Designing a nanobody against a bacterial WGR domain-containing protein

The target, a WGR domain-containing protein from Pseudomonadota (possibly just one domain of it): MLLWRWESEYRWYEAEILCDLFGDWLIVRRWGGLYSGRHGEKTEVVPDLLSGVAVLFAIDRERKTRKPPYKRL

The starting nanobody: QVQLQESGGGLVQAGGSLRLSCAASGYSGVFISMGWYRQAPGKEREFVAAIFDDGTTRYADSVKGRFTISRDNAKNTVYLQMNSLKPEDTAVYYCAATALLRGRLLDYWGQGTQVTVSS

The predicted pose of the binder on its target:
């Protein structure tokens, strides 16, 4: 499963690995407030699946060091 | 409804050039990726080139150095400049594009345009 979700007290963050019709690997990131309708979104191309997984672990590390820290669900 | 319309195909002598265009209608955003596949008679459809919304490009080995992909995001149009054409480039060229809507990838295909390279 290549969709990861994190939540802190008031905010959420998601990251997903997808593959487009050209065979390219993508990271889609979304973020927002738990009690707000507003959210951001960003897409990046990565060279391969393993690179995408490395990005997920890097995000996990970053989210867990925030104040307040996110927990991965 | 989203539609992709190719143009610029035709008959050309080996060594010649053609420029394909593919314009999207019915979509107001920016496609994450746009590109080209081709299919010769009796062969499987094969990847030719792709370009992403950040300008990153990717090419099949068989066309590197001869073909150049570009896009105009304001017009939602992708172009394929084909130089030094060979008979082996003869195929139907299909435009393709991917959009991200509400967290989902949506794929679109054109009808195809014939490119014939005579020796």
């Amino acid at each position: 499963m290549l969709l990861w979700r994190w939540e802190s007290e008031y905010r959420w963050y998601e990251a997903e690995i997808l593959c487009d019709l050209f065979g390219d690997w993508l990271i889609v990131r979304r973020w927002g407030g738990l009690y707000s309708g507003r959210h951001g979104e960003k897409t990046e191309v990565v060279p391969d699946l393993l690179s995408g997984v490395a990005v997920l672990f890097a995000i996990d590390r970053e989210r867990k060091t925030r104040k307040p820290p996110y927990k991965r669900l | 409804q989203v539609q992709l319309q190719e143009s610029g195909g035709g008959l050309v002598q080996a060594g010649g050039s053609l420029r394909l265009s593919c314009a999207a209608s019915g979509y107001s955003g920016v496609f994450i990726s746009m590109g080209w596949y081709r299919q010769a008679p009796g062969k499987e459809r094969e990847f030719v080139a792709a370009i992403f919304d950040d300008g990153t490009t990717r090419y099949a080995d068989s066309v590197k150095g001869r073909f150049t992909i570009s896009r105009d995001n304001a017009k939602n149009t992708v172009y394929l400049q084909m130089n030094s054409l060979k008979p082996e480039d003869t195929a139907v060229y299909y435009c393709a594009a991917t959009a991200l809507l509400r967290g989902r990838l949506l794929d679109y295909w054109g009808q195809g345009t014939q490119v014939t390279v005579s020796s």

The site lay on the target's strands and a loop carrying Leu21 and Phe22. Those hydrophobic residues were flanked by the acids Asp20 and Asp24, with Leu18, Leu26, Val28, Thr43 and Val45 forming a largely nonpolar surface nearby. The nanobody met the loop partly through its framework: its Tyr37 and Phe47 lay against target Phe22, and Tyr37 hydrogen-bonded to the backbone of target Leu21.

Every structure and binding outcome here was predicted by computation, not measured. Numbering is sequential along each chain and follows no antibody scheme. Each round made its swaps in the running best, initially the starting nanobody.

Round 1. Ser33Val in CDR1 was paired with Arg58Asn in CDR2. The serine had hydrogen-bonded to target Asp20 and touched Phe22, while the arginine had bonded to the backbone of target Phe22 and formed a salt bridge with Asp24. Within the binder, these changes sharply decreased predicted affinity. No reliable bound structure emerged. Asparagine is short and neutral, so it could not replace the salt bridge, and a branched valine may have crowded the loop.

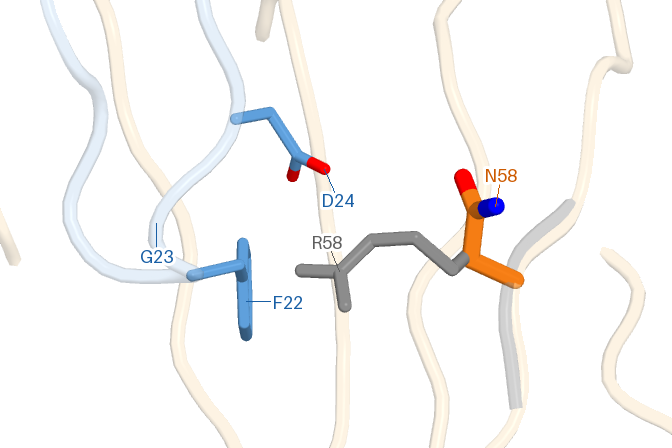
Arg58Asn overlaid on the earlier pose near target Phe22, Gly23 and Asp24, with the old side chain gray, the new one orange and the target's residues blue. Each close-up shows one of several predicted models, with close polar atoms joined by dashes; the text counts only contacts that most of the models share.

Round 2. Ser33Ile came with Arg58Asn, again replacing the binder's polar partners for target Asp20, Phe22 and Asp24. The short version for this pair: binding was predicted to be much worse. The variant could not be placed with confidence. Isoleucine may have been too bulky, but the shared Arg58Asn could equally have accounted for both results.

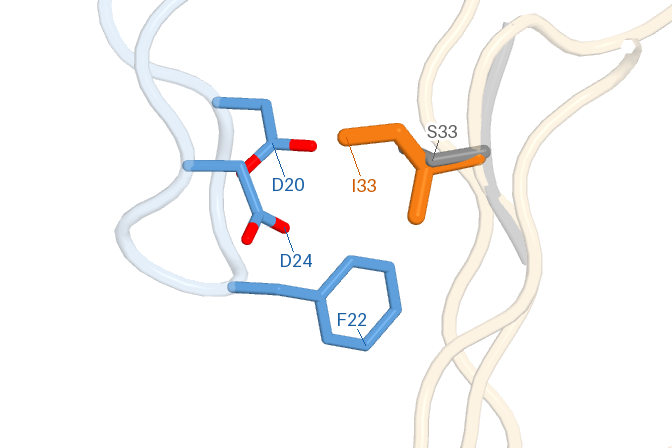
Ser33Ile overlaid on the earlier pose, beside target Asp20, Phe22 and Asp24.

Round 3. The swaps were Phe52His, Arg58Tyr and Tyr108Ile. In CDR2, Phe52 had rested on target Asp24 and Val45, and Arg58 had paired with that same aspartate; Tyr108 in CDR3 had only grazed target Leu21. This form of the binder was predicted to grip less tightly. Its contacts were uncertain, though tyrosine's lack of a positive charge beside the acid was one plausible cause.

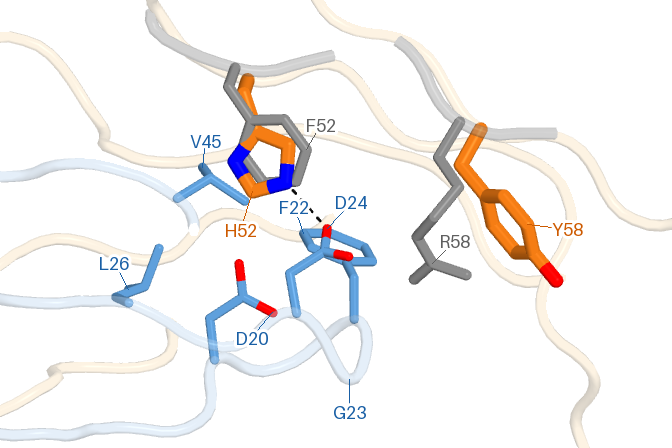
Phe52His and Arg58Tyr among target Asp20, Phe22, Asp24 and Val45.

Round 4. Met34Val, Ala50Tyr and Arg58Thr all involved neighbours of target Phe22. Met34 in CDR1 had brushed it, Ala50 in CDR2 had sat against it, and Arg58 had held its backbone. In the prediction, this variant seemed to bind far less strongly than the running best. It had no dependable pose. A tyrosine at 50 might have filled space the target's ring needed, compounding the loss of the arginine.

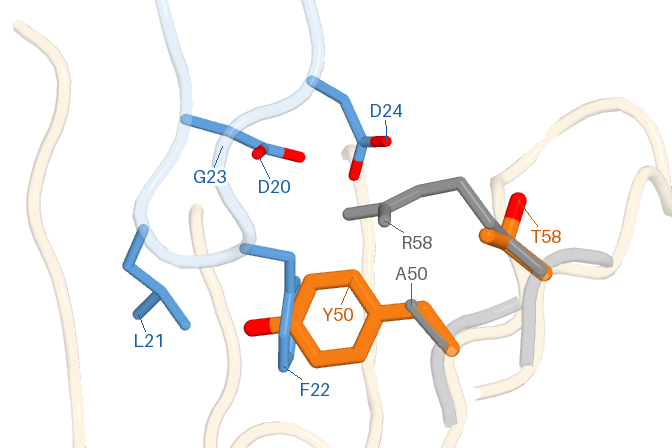
Arg58Thr and Ala50Tyr superposed on the earlier pose, with target Leu21, Phe22 and Asp24.

Round 5. Ile32Leu and Gly35Trp in CDR1 accompanied Phe52His. Ile32 had leaned on target Thr43, Gly35 had just reached target Phe22, and Phe52 had covered target Asp24 and Val45. These changes greatly lowered the binder's computed affinity. The arrangement of the complex was unresolved. A tryptophan where there had been no side chain was the obvious steric suspect, although it was not tested alone.

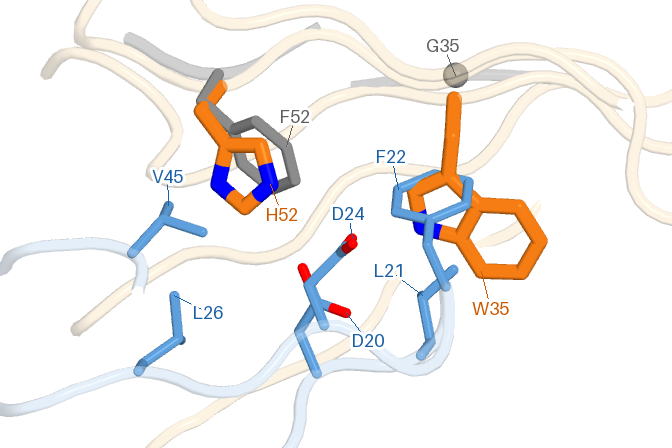
Phe52His and Gly35Trp on the earlier pose, near target Phe22, Asp24 and Val45.

Round 6. Met34Phe was combined with Ala96Gln and Asp107Val in CDR3. Met34 had been marginal to the interface, whereas Ala96 had contacted target Leu21 and Phe22, and Asp107 had lain against that leucine. In short, much worse binding was expected. No convincing complex was found. Glutamine may have been too long and polar for a position facing the hydrophobic loop.

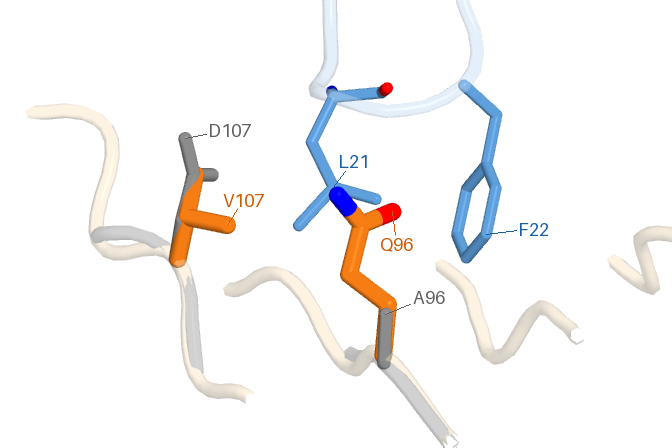
Ala96Gln and Asp107Val overlaid on the earlier pose, beside target Leu21 and Phe22.

Round 7. This round brought Ile32Ser, Arg58Leu and Leu105Lys. Ile32 had touched target Thr43, Arg58 had held target Phe22 and Asp24, and Leu105 in CDR3 had spanned target Leu18, Asp20 and Leu26. As modelled, this form gripped the target far less tightly. Its new contacts could not be trusted, but it probably gave up both nonpolar packing and charge pairing.

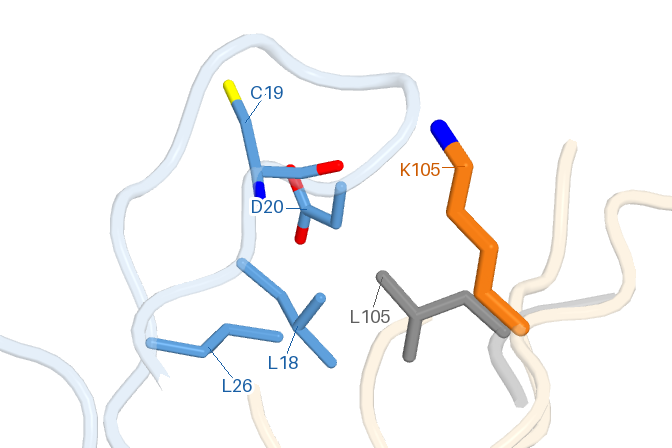
Leu105Lys on the earlier pose, facing target Leu18, Asp20 and Leu26.

Round 8. Ser33Leu and Arg58Ile replaced the serine bonded to target Asp20 and the arginine paired with target Asp24. The variant appeared, by computation, to bind less strongly than the running best. Its placement was uncertain. Greasy side chains presumably suited those acids poorly, though nothing in the contacts explained why the loss was milder than in rounds 1 and 2.

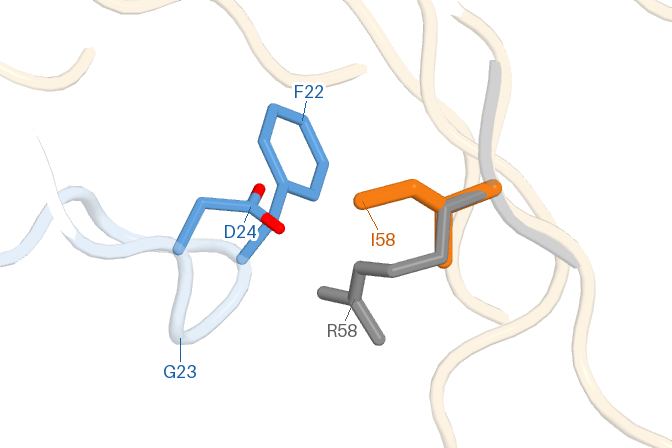
Arg58Ile superposed on the earlier pose, with target Phe22, Gly23 and Asp24.

Round 9. The swaps were Gly35Glu, Phe52Tyr and Arg58Tyr. Gly35 had sat at the edge of target Phe22, while Phe52 and Arg58 had both engaged target Asp24. Within the binder, the changes decreased predicted affinity by a wide margin. No clear binding mode remained. Adding an acid while removing a base was probably unfavorable at an acidic site, and the effect of Phe52Tyr could not be separated out.

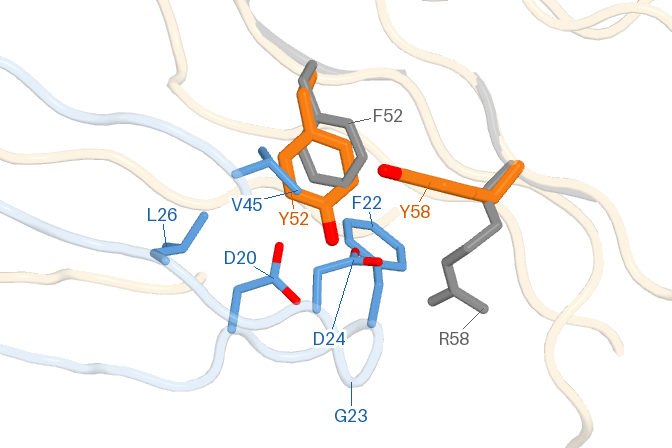
Phe52Tyr and Arg58Tyr on the earlier pose, near target Asp20, Phe22, Asp24 and Val45.

Round 10. Ile32Phe and Gly35Gln altered CDR1 where it had met target Thr43 and, faintly, Phe22. The short version: likely far worse binding, according to the prediction. The structure was too uncertain to read. Tryptophan, glutamate and now glutamine at binder position 35 had each accompanied a large loss, which suggested little room there.

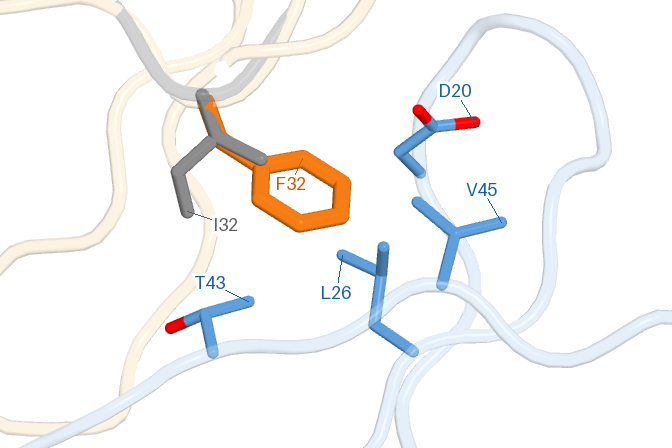
Ile32Phe overlaid on the earlier pose, among target Asp20, Leu26, Thr43 and Val45.

Round 11. Ser28Thr and Val30Thr in CDR1 joined Thr98Asp in CDR3. The first two positions had made no consistent contact, and Thr98 had skimmed target Asp20 and Leu21. This form was expected to grip the target less tightly. There was no trustworthy pose, but repulsion between the new aspartate and target Asp20 was a reasonable guess.

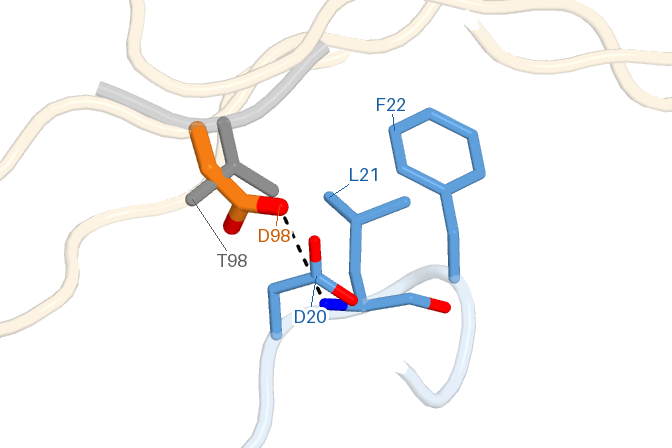
Thr98Asp beside target Asp20, Leu21 and Phe22.

Round 12. Ile32Tyr and Phe52Tyr replaced the isoleucine on target Thr43 and the phenylalanine on target Asp24 and Val45. In the prediction, this variant seemed to bind more strongly than the running best, and both swaps were carried forward. Tyr32 now lay across target Asp20, Asp24 and Leu26, hydrogen-bonding to Asp24, while Tyr52 contacted both acids and bonded to Asp20. Elsewhere, binder Thr98 gained a hydrogen bond to the backbone of target Leu21, binder Ala96 lost touch with that leucine, and binder Leu100 shifted from target Val28 to Thr43. Tyrosine probably suited this mixed surface by offering a ring for packing and a hydroxyl for a carboxylate, though neither swap could be credited alone.

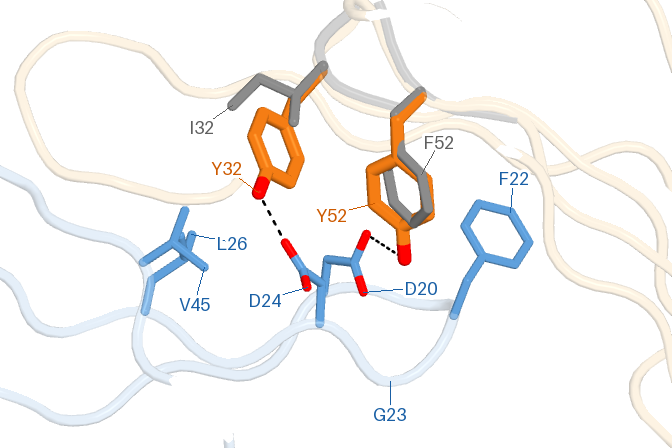
Phe52Tyr and Ile32Tyr with target Asp20, Asp24, Leu26 and Val45, the old binder overlaid on the new pose.

Round 13. Tyr32Val and Thr98Asp were made in the new running best. Tyr32 had covered target Asp20, Asp24 and Leu26, and Thr98 had touched target Asp20 and bonded to the Leu21 backbone. The changes decreased the binder's modelled affinity. Val32 settled on target Thr43, and Asp98 kept the backbone bond but sat close to target Asp20. Binder Tyr52 gained a bond to target Asp24 and contact with Leu26 and Val45, while binder Leu100 and Leu105 lost target Thr43 and Leu26, respectively. Charge repulsion and the missing tyrosine could both have contributed.

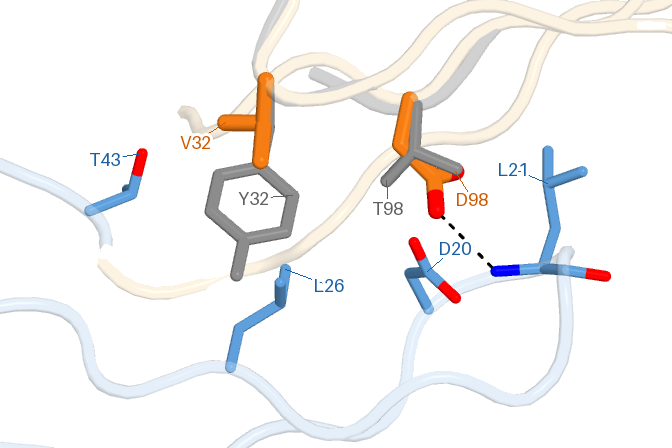
Tyr32Val and Thr98Asp with target Asp20, Leu21, Leu26 and Thr43, the old binder overlaid on the new pose.

Round 14. Val30Thr and Tyr32Ala came with Thr56Ile in CDR2. Only Tyr32 had made steady contact, with the target's two aspartates and Leu26. Put briefly, much worse binding was predicted. The complex was poorly defined. Cutting the tyrosine back to a methyl group seemed the likeliest cause, since the other positions had been outside the interface.

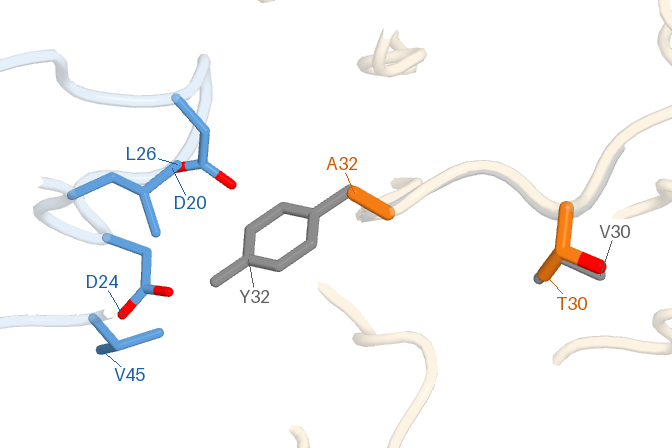
Tyr32Ala and Val30Thr on the earlier pose, with target Asp20, Asp24, Leu26 and Val45.

Round 15. Tyr32Ile and Tyr52Phe restored the starting residues, alongside Arg102Pro in CDR3. The tyrosines had bonded to target Asp24 and Asp20, and Arg102 had scarcely reached target Glu41. This form was computed to grip less tightly. Ile32 returned to target Thr43, Phe52 lay on target Leu26, Thr43 and Val45, and Pro102 brushed target Arg30. Binder Thr98 lost its bond to the target backbone, and binder Leu105 left target Leu26. The result supported a role for the tyrosines' hydrogen bonds, although the proline may also have mattered.

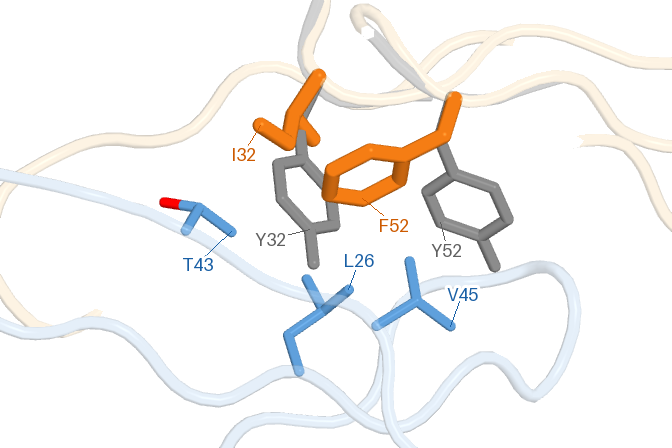
Tyr52Phe and Tyr32Ile with target Leu26, Thr43 and Val45, the old binder superposed on the new pose.

Round 16. Ala97Val and Tyr108Met changed CDR3 residues that had made only glancing contact with target Leu21. As modelled, the variant seemed to bind far less strongly than the running best. No reliable pose emerged, and such slight contacts did not explain the loss. These residues may have helped hold CDR3 in shape.

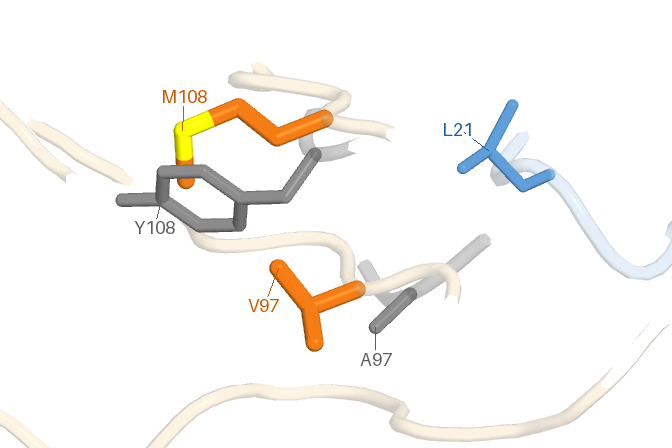
Ala97Val and Tyr108Met near target Leu21.

Round 17. Tyr32Gly was paired with Arg102Asp. The tyrosine had lain on target Asp20, Asp24 and Leu26, and the arginine at the fringe of target Glu41. Within the binder, these changes cut expected affinity steeply. The new contacts could not be established. Glycine offered none of the ring's packing, and the aspartate may have been repelled by the target's glutamate.

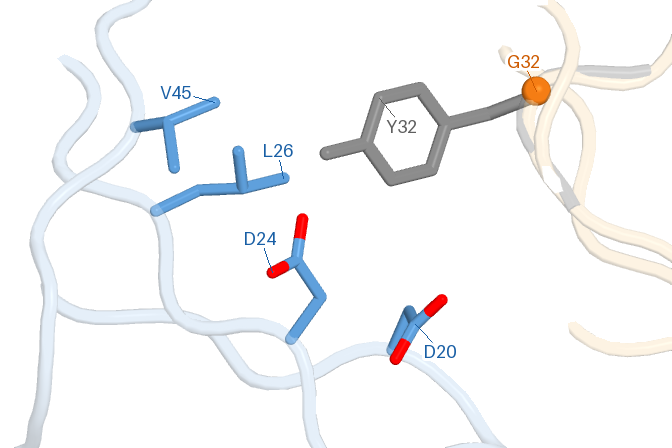
Tyr32Gly overlaid on the earlier pose, near target Asp20, Asp24, Leu26 and Val45.

Round 18. Tyr32Val and Arg58Asp replaced residues that had both engaged target Asp24, by a hydrogen bond and a salt bridge respectively. The short version for this pair: far worse predicted binding. The binder found no well-defined position. Reversing the charge at 58 probably turned attraction into repulsion, on top of losing the tyrosine.

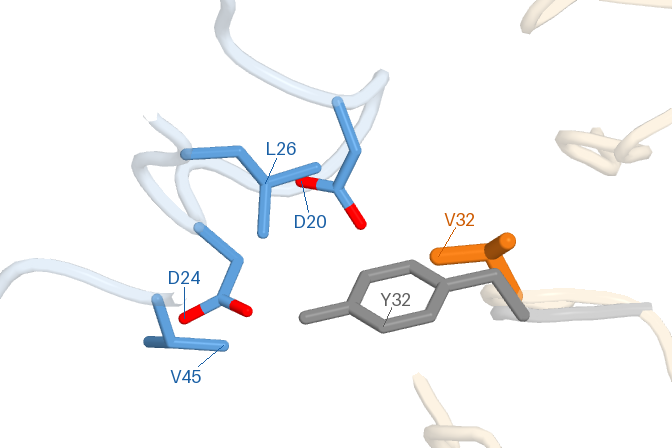
Tyr32Val on the earlier pose, beside target Asp20, Asp24, Leu26 and Val45.

Round 19. The swaps were Ser33Gly, Thr56Ile and Thr98Gly. Ser33 had bonded to target Asp20 and touched Phe22, Thr56 had made no steady contact, and Thr98 had met target Asp20 and the Leu21 backbone. This form was predicted to grip the target far more tightly, and all three swaps were kept. The new residues made only light contact: Gly33 with target Phe22, Ile56 with target Val45, and Gly98 with target Leu21. Binder Tyr52 traded packing against target Asp20 for Phe22 and now hydrogen-bonded to both aspartates. Binder Tyr32 gave up its bond to target Asp24 and reached Thr43, while binder Trp109 lost contact with target Leu21. Removing side chains may have let the target's loop seat better, but no swap was isolated, and the contacts only partly explained so large a gain.

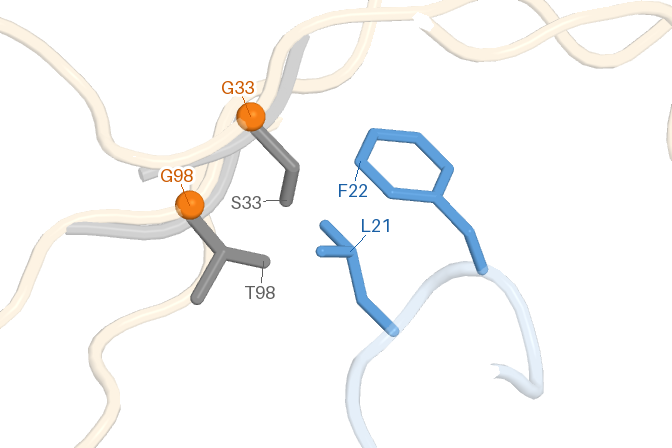
Ser33Gly and Thr98Gly with target Leu21 and Phe22, the old binder overlaid on the new pose.

The best design overall came from round 19 and carried Ile32Tyr, Ser33Gly, Phe52Tyr, Thr56Ile and Thr98Gly. It was predicted to bind far better than the start, with moderate confidence in the modelled interface.

Its sequence: QVQLQESGGGLVQAGGSLRLSCAASGYSGVFYGMGWYRQAPGKEREFVAAIYDDGITRYADSVKGRFTISRDNAKNTVYLQMNSLKPEDTAVYYCAAGALLRGRLLDYWGQGTQVTVSS

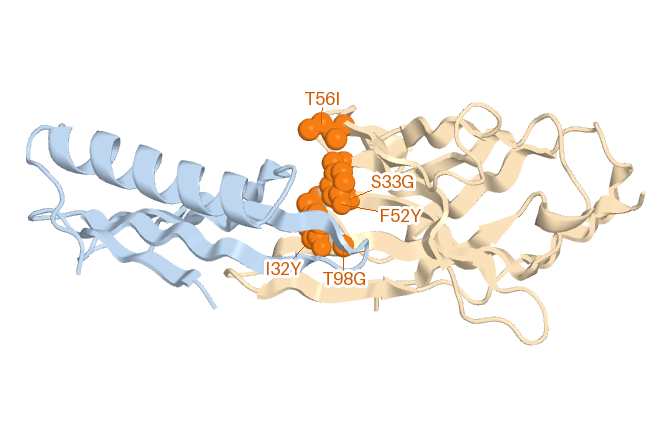
The whole final complex, with the target pale blue, the binder pale orange and the side chains that differ from the start as orange spheres.

The predictions favored a binder that left a hydrophobic pocket open for the target's Leu21 and Phe22. Binder Tyr37, Phe47 and Tyr52 supplied its aromatic walls, with small residues at 33, 35, 50, 96 and 98 and Asp107 against the leucine. For the target's Asp20 and Asp24, they favored a tyrosine at binder position 52 bonding to both and an arginine at 58 pairing with Asp24. Every variant lacking that arginine fared worse, though each carried other swaps too. Over the strands, the preferred design placed Tyr32 on target Asp20, Leu26 and Thr43, Leu105 on target Leu18, Asp20 and Leu26, and Leu100 on target Val28 and Glu41 through Thr43. The binder's backbone at Arg102 and Gly103 also bonded to target Glu41.

With the caution that swaps always came in groups, the predictions argued against bulky side chains at the pocket's small positions, acids at binder positions 58, 98 or 102, a small residue at 32, a charge at 105, and disturbing binder Ala97 and Tyr108 together.